# Mutating a nanobody against the SurA PpiC domain

The target was the PpiC domain of the chaperone SurA from Albidiferax ferrireducens.

Target sequence: VTQSRARHILLRVSPQLTESAARDKLNEFKKRVAAGQADFAALARDHSQDGSAAQGGDLGWANPGMFVPEFEAVMNSLTPGQISEPLVSRFGVHLIQLME

Starting nanobody, numbered sequentially: QVQLQESGGGLVQAGGSLRLSCVASGRTEILARMVWFRQAPGKERKFVAAIEDGRTSYAESVKGRFTISRDNAKNTVHLQMNSLKPEDTAVYYCHSIDDSGVMHYWGKGTQVTVSS

This is the structural model for those sequences.
Amino acid sequence: VTQSRARHILLRVSPQLTESAARDKLNEFKKRVAAGQADFAALARDHSQDGSAAQGGDLGWANPGMFVPEFEAVMNSLTPGQISEPLVSRFGVHLIQLME
Amino acid sequence: QVQLQESGGGLVQAGGSLRLSCVASGRTEILARMVWFRQAPGKERKFVAAIEDGRTSYAESVKGRFTISRDNAKNTVHLQMNSLKPEDTAVYYCHSIDDSGVMHYWGKGTQVTVSS
């Protein structure tokens, strides 16, 4: 596989939102999306705290090495369509979906 | 997307100075953190200096000798390298992470060679 496409929702950790609370919120989003009760892109528009929010969390197509290693490792463990467990980074907590 | 291009490398004698530049093009408004790395022959790529929101950090081996700065108007990051040593010989790479925290970009590198 030479290219991957992923989207994500980022919740930044702050005094207002702890790491554990961010994980819980992202797990709730994951359950709703898996149940067909929410749209990942809409949740990203409403909740993601980075510039991809306007594009439904879409990070676009990327060659190997274009994602930071910890994100790439999680993405590589997914099958297309699958949503990850929440991933902690220096920016906060991410929910990742592999698109293709 | 984003492209990074380094310049300013070259051959210099020990004790000399060089000023590296990294020009960003494309969707540069999303770039959050700019970093210089270097890779000596046969070695792993190593952190040199970073700038994010006006805050700077340096590897211990270069602290006091190198200065990172950013010119947002020109989408350019500079590395002023003073008191150069042969151990500073490496290809220097510009690196950036965007505001997602998960996408990063590399330049093609510029060779710095410090002769004794």

None of these binders was made or assayed, so all structures and outcomes are computed predictions.

## Step 1

I97->L, S100->T and V102->S, all in CDR3, were predicted to be strongly damaging. Binder I97 had rested against target F91, while V102 sat among target L59, V68 and F71, and S100 made only glancing contacts. The variant could not be placed reliably. Serine probably suited the hydrophobic site at 102 poorly, though the other mutations may have contributed.

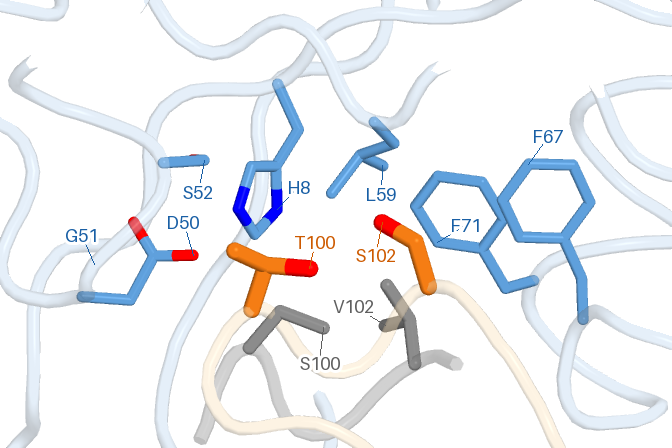
V102->S and S100->T overlaid on the earlier pose near target D50, L59 and F71, with old side chains gray, new ones orange and target residues blue. The close-ups each come from a single predicted structure, whose polar contacts are dashed; the text counts only contacts that most of the models share.

## Step 2

The predicted effect of E52->L, D99->F and V102->R on the starting design was negative. No dependable binding geometry emerged. Leucine could not keep the salt bridge from CDR2 residue E52 to target R90, and arginine at 102 would have brought charge into a nonpolar patch. Either could explain the loss.

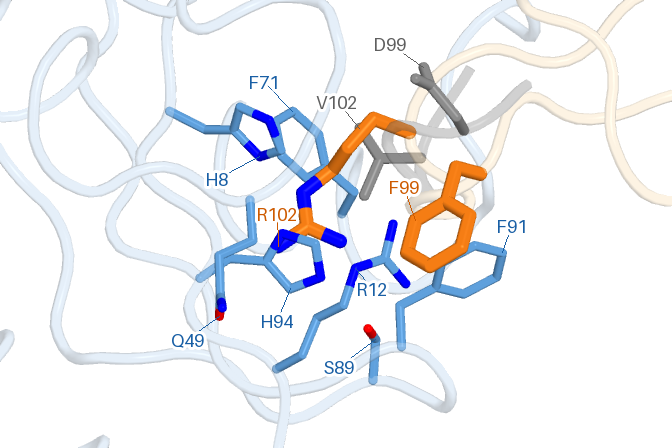
D99->F and V102->R overlaid on the earlier pose near target R12, F71 and F91.

## Step 3

D99->E with V102->I was predicted to be damaging, and the binder's placement became uncertain. Binder D99 had lain near the like-charged target D50, a mismatch glutamate would not remove. Isoleucine kept position 102 hydrophobic but may have been too large for the space valine filled.

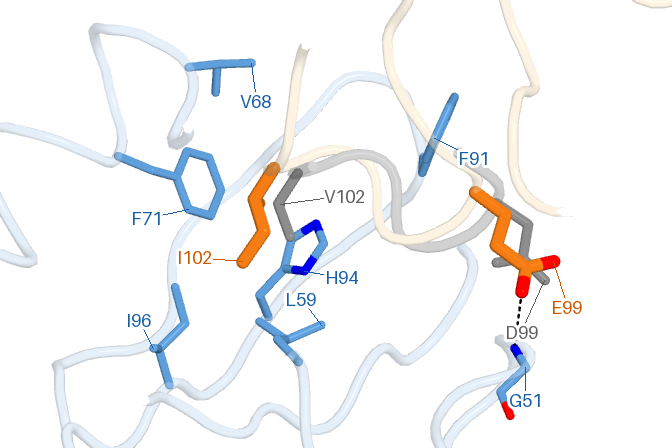
V102->I and D99->E with target G51, L59, V68 and F71.

## Step 4

D99->P and H104->K had a strongly negative predicted effect. The backbone of binder D99 had hydrogen-bonded to target R12, and H104 to the backbone of target G65, M66 and F67. With no reliable complex to inspect, plausible causes were proline distorting CDR3 and lysine failing to reproduce histidine's bonding geometry.

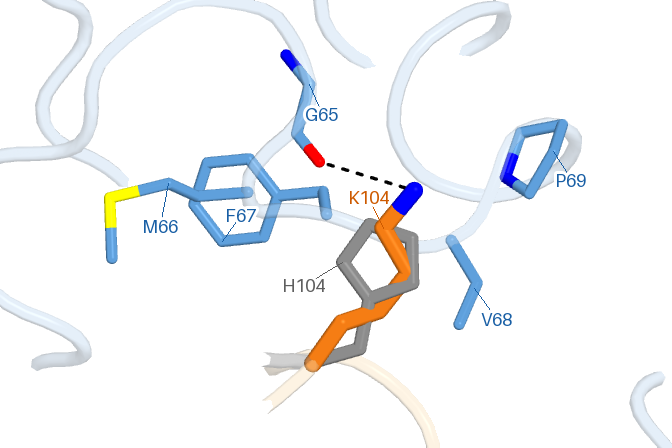
H104->K beside target G65 through P69.

## Step 5

G101->E, M103->G and Y105->M were predicted to be very damaging, leaving no convincing pose. Binder G101 and Y105 had only grazed the target, whereas M103 lay against target M66 and F67. Glycine at 103 removed that hydrophobic side chain and may also have loosened the loop.

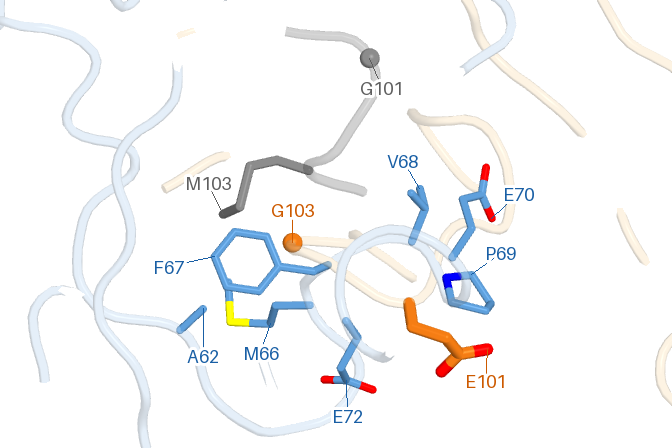
G101->E and M103->G overlaid on the earlier pose near target M66, F67 and V68.

## Step 6

R33->Q, D98->S and D99->S were predicted to be tolerated, with essentially no change overall. They removed the like-charge pairings of CDR1 residue R33 with target R90 and of binder D99 with target D50. S99 kept the backbone bond to target R12 but lost the bond to target G51, so gains and losses may have cancelled. The starting nanobody remained the best design so far.

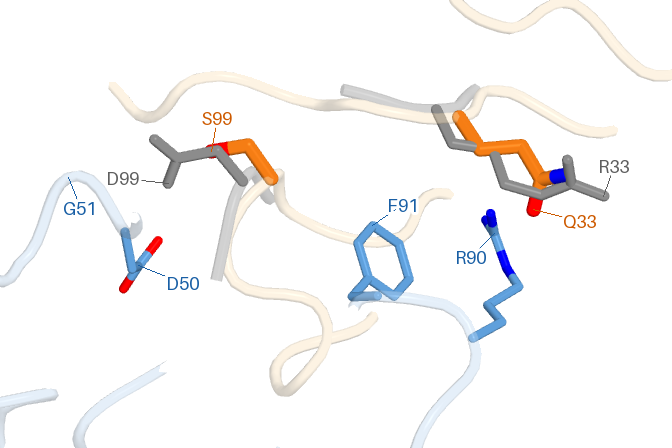
D99->S and R33->Q with target D50, G51 and R90.

## Step 7

For D98->S, S100->P and Y105->F, the predicted effect was strongly negative. All three binder positions had touched the target only lightly, and the variant's pose was unresolved, so contacts explained little. Since D98->S had appeared in a tolerated combination and Y105->F was conservative, backbone restriction by proline seemed the likeliest cause.

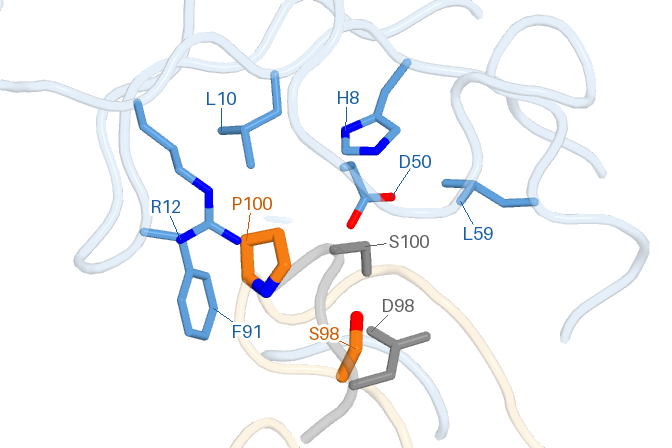
S100->P and D98->S with target H8, L10, D50 and F91.

## Step 8

S100->W, G101->Y and H104->Y were predicted to be severely damaging. Binder S100 had brushed target H8, L10, D50, L59, F91 and H94, with G101 close to target V68 and F91. The variant found no clear placement. Aromatic rings may have overcrowded this small-residue turn, and tyrosine may have disrupted the hydrogen bonds at 104.

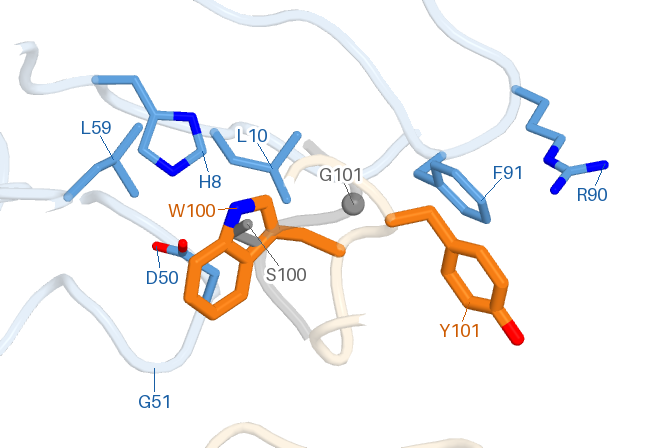
S100->W and G101->Y with target H8, L10, L59 and F91.

## Step 9

E52->W and I97->M gave a negative predicted effect and no trustworthy pose. As in step 2, the binder gave up the acid that paired with target R90. Flexible methionine may also have fitted target F91 less well than isoleucine did.

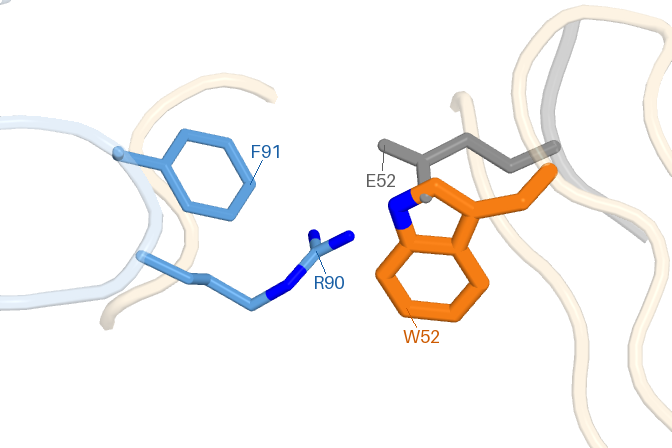
E52->W overlaid on the earlier pose beside target R90 and F91.

## Step 10

D99->F, M103->F and H104->Q were predicted to be advantageous, giving a new best design so far. Binder F103 kept methionine's contacts with target M66 and F67 and also reached L59. F99 retained the backbone bond to target R12 without placing an acid near D50, and Q104 preserved histidine's hydrogen bonds. Broader hydrophobic coverage and less repulsion plausibly both helped. D99->F had also appeared in step 2, suggesting that its companions caused that loss.

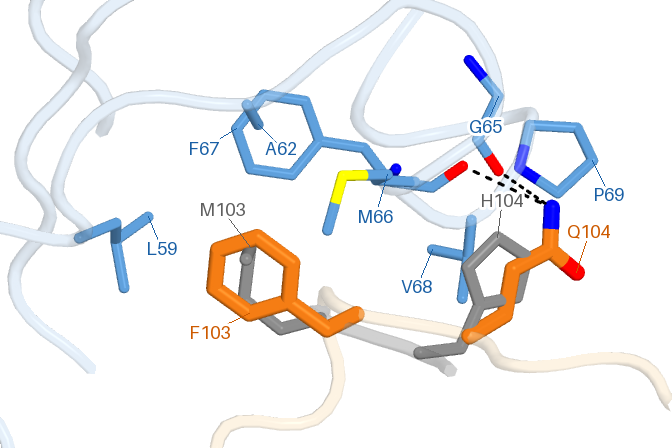
H104->Q and M103->F with target L59, G65, M66 and F67.

## Step 11

Adding M34->I and F103->W had a positive predicted effect, and both were carried forward. The larger ring at binder 103 extended to target A62 while still covering L59, M66 and F67. CDR1 position 34 made no lasting contact before or after, so tryptophan offered the more direct explanation, although its effect was not isolated.

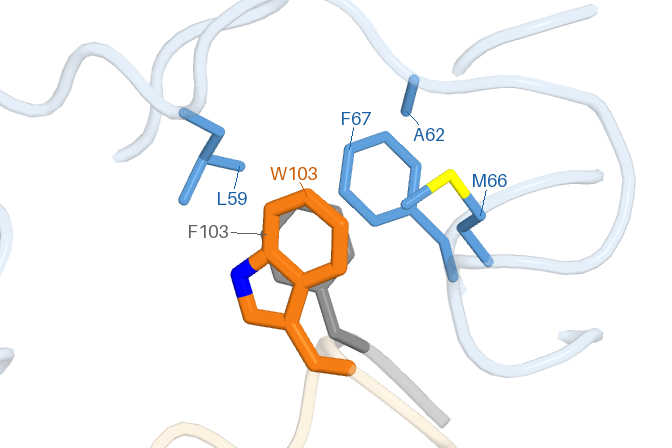
F103->W with target L59, A62, M66 and F67.

## Step 12

R33->A, I34->M and F99->R were predicted to be advantageous, and this variant became the best design so far. Binder R33 had pressed against the like-charged target R90, whereas alanine scarcely reached it, probably easing repulsion. R99 kept the backbone bond to target R12, as aspartate, serine and phenylalanine had. Binder S100 now settled against target D50, although binder D98 also came near that acid.

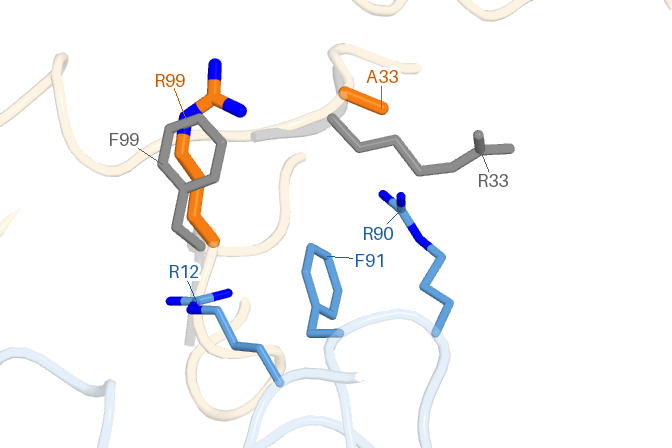
F99->R and R33->A with target R12, R90 and F91.

## Step 13

The predicted effect of A33->K, E52->W and I97->M was strongly negative, and none was kept. The complex could not be modelled with confidence. Lysine would have returned a positive charge beside target R90 just as the salt bridge from binder E52 disappeared, a probably unfavorable pairing. Methionine may also have disturbed packing against target V68 and F91.

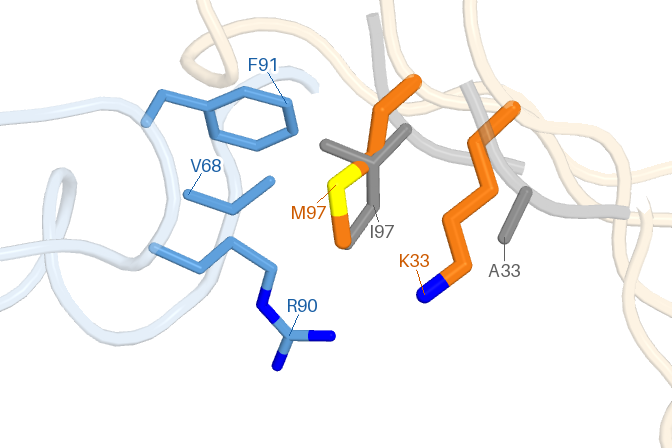
I97->M and A33->K with target V68, R90 and F91.

## Step 14

A32->W, S100->L and W103->I were predicted to be highly damaging and were dropped. Binder A32 had fitted against target F91, and S100 against target D50. No reliable pose remained. Bulkier residues may have crowded both sites, while isoleucine probably could not span the surface tryptophan had covered.

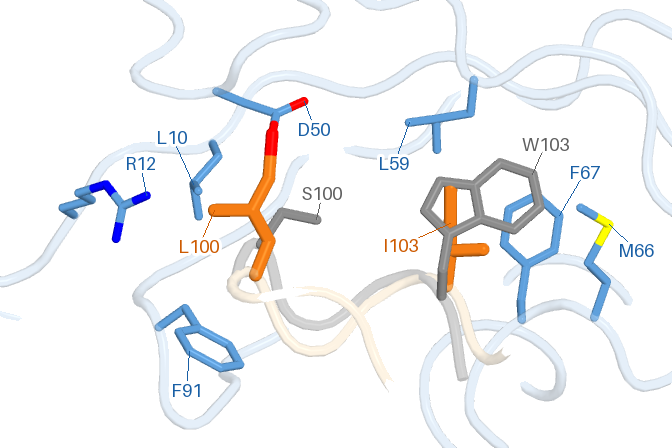
S100->L and W103->I with target D50, L59, M66 and F67.

## Step 15

M34->I, G54->E and I97->T had a positive predicted effect, producing a new best design so far. Binder T97 stayed against target V68 but no longer leaned on F91, and positions 34 and 54 had no persistent contact in either form. The unchanged binder S100 gained hydrogen bonds to target R12 and D50. A small shift in CDR3 may have helped, but the contacts did not reveal which mutation was responsible.

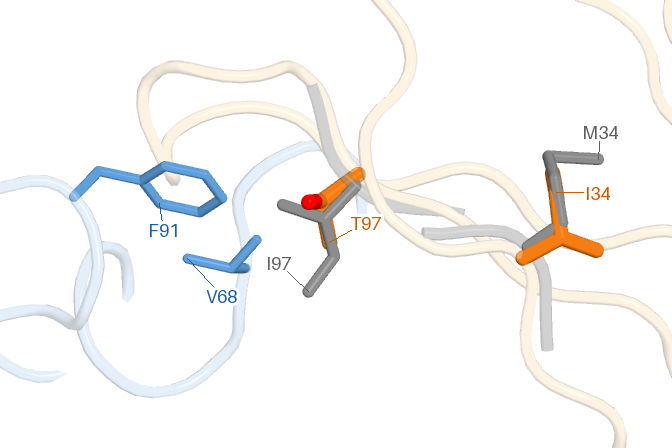
I97->T and M34->I with target V68 and F91.

## Step 16

E52->S, T97->R and R99->H were predicted to be strongly damaging, with the binding mode left uncertain. Serine could not replace the salt bridge to target R90, and arginine at 97 would have put a long, charged side chain where threonine met target V68. Both were plausible causes, and histidine's share could not be separated.

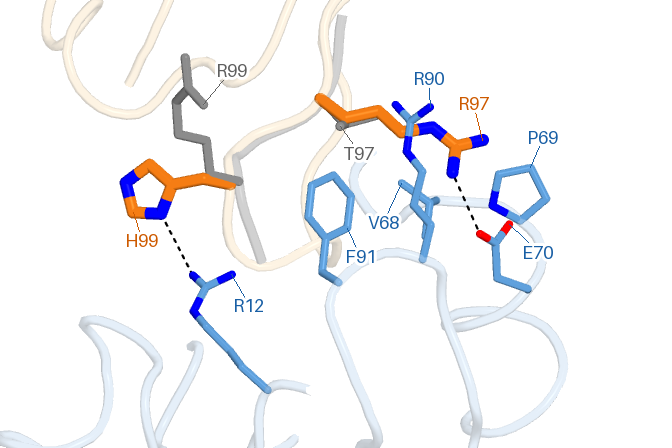
T97->R and R99->H with target R12, V68 and R90.

## The final design

The design from step 15 was the best overall, with a large predicted advantage over the start. It carried R33->A, M34->I, G54->E, I97->T, D99->R, M103->W and H104->Q, and its interface was modelled with confidence.

Final sequence: QVQLQESGGGLVQAGGSLRLSCVASGRTEILAAIVWFRQAPGKERKFVAAIEDERTSYAESVKGRFTISRDNAKNTVHLQMNSLKPEDTAVYYCHSTDRSGVWQYWGKGTQVTVSS

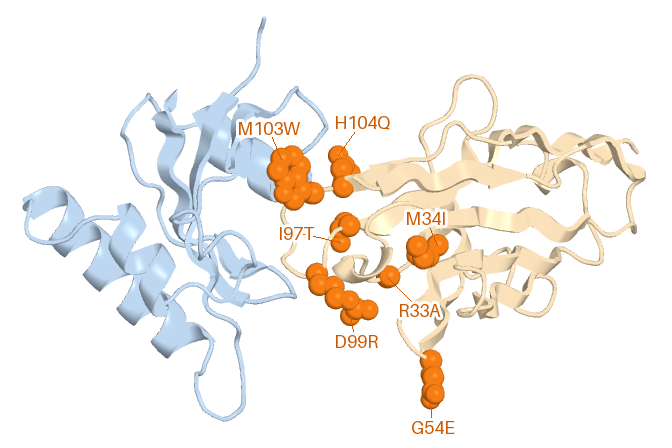
The final complex, with the target pale blue, the binder pale orange and side chains that differ from the start as orange spheres.

## What this target wants

Mutations always came in groups, so the preferences at single positions are inferences. The predictions favored a CDR3 that covered the target's hydrophobic surface, with a compact valine at binder 102 against target L59, F67 and F71, and a large aromatic at 103 across target L59, A62, M66 and F67. Glutamine or histidine at binder 104 supplied hydrogen bonds to the target backbone.

Nearby, they favored a beta-branched residue at binder 97, glycine at 101, and a small polar serine at 100 to bond with target R12 and D50. Binder 99 bonded through its backbone and accepted varied side chains. Around target R90, the preferred arrangement was glutamate at binder 52 and a small neutral residue at 33.

The changes to avoid, according to the predictions, were replacing binder E52 or V102, putting proline at 99 or 100, adding bulk at 100 or 101, and shrinking 103.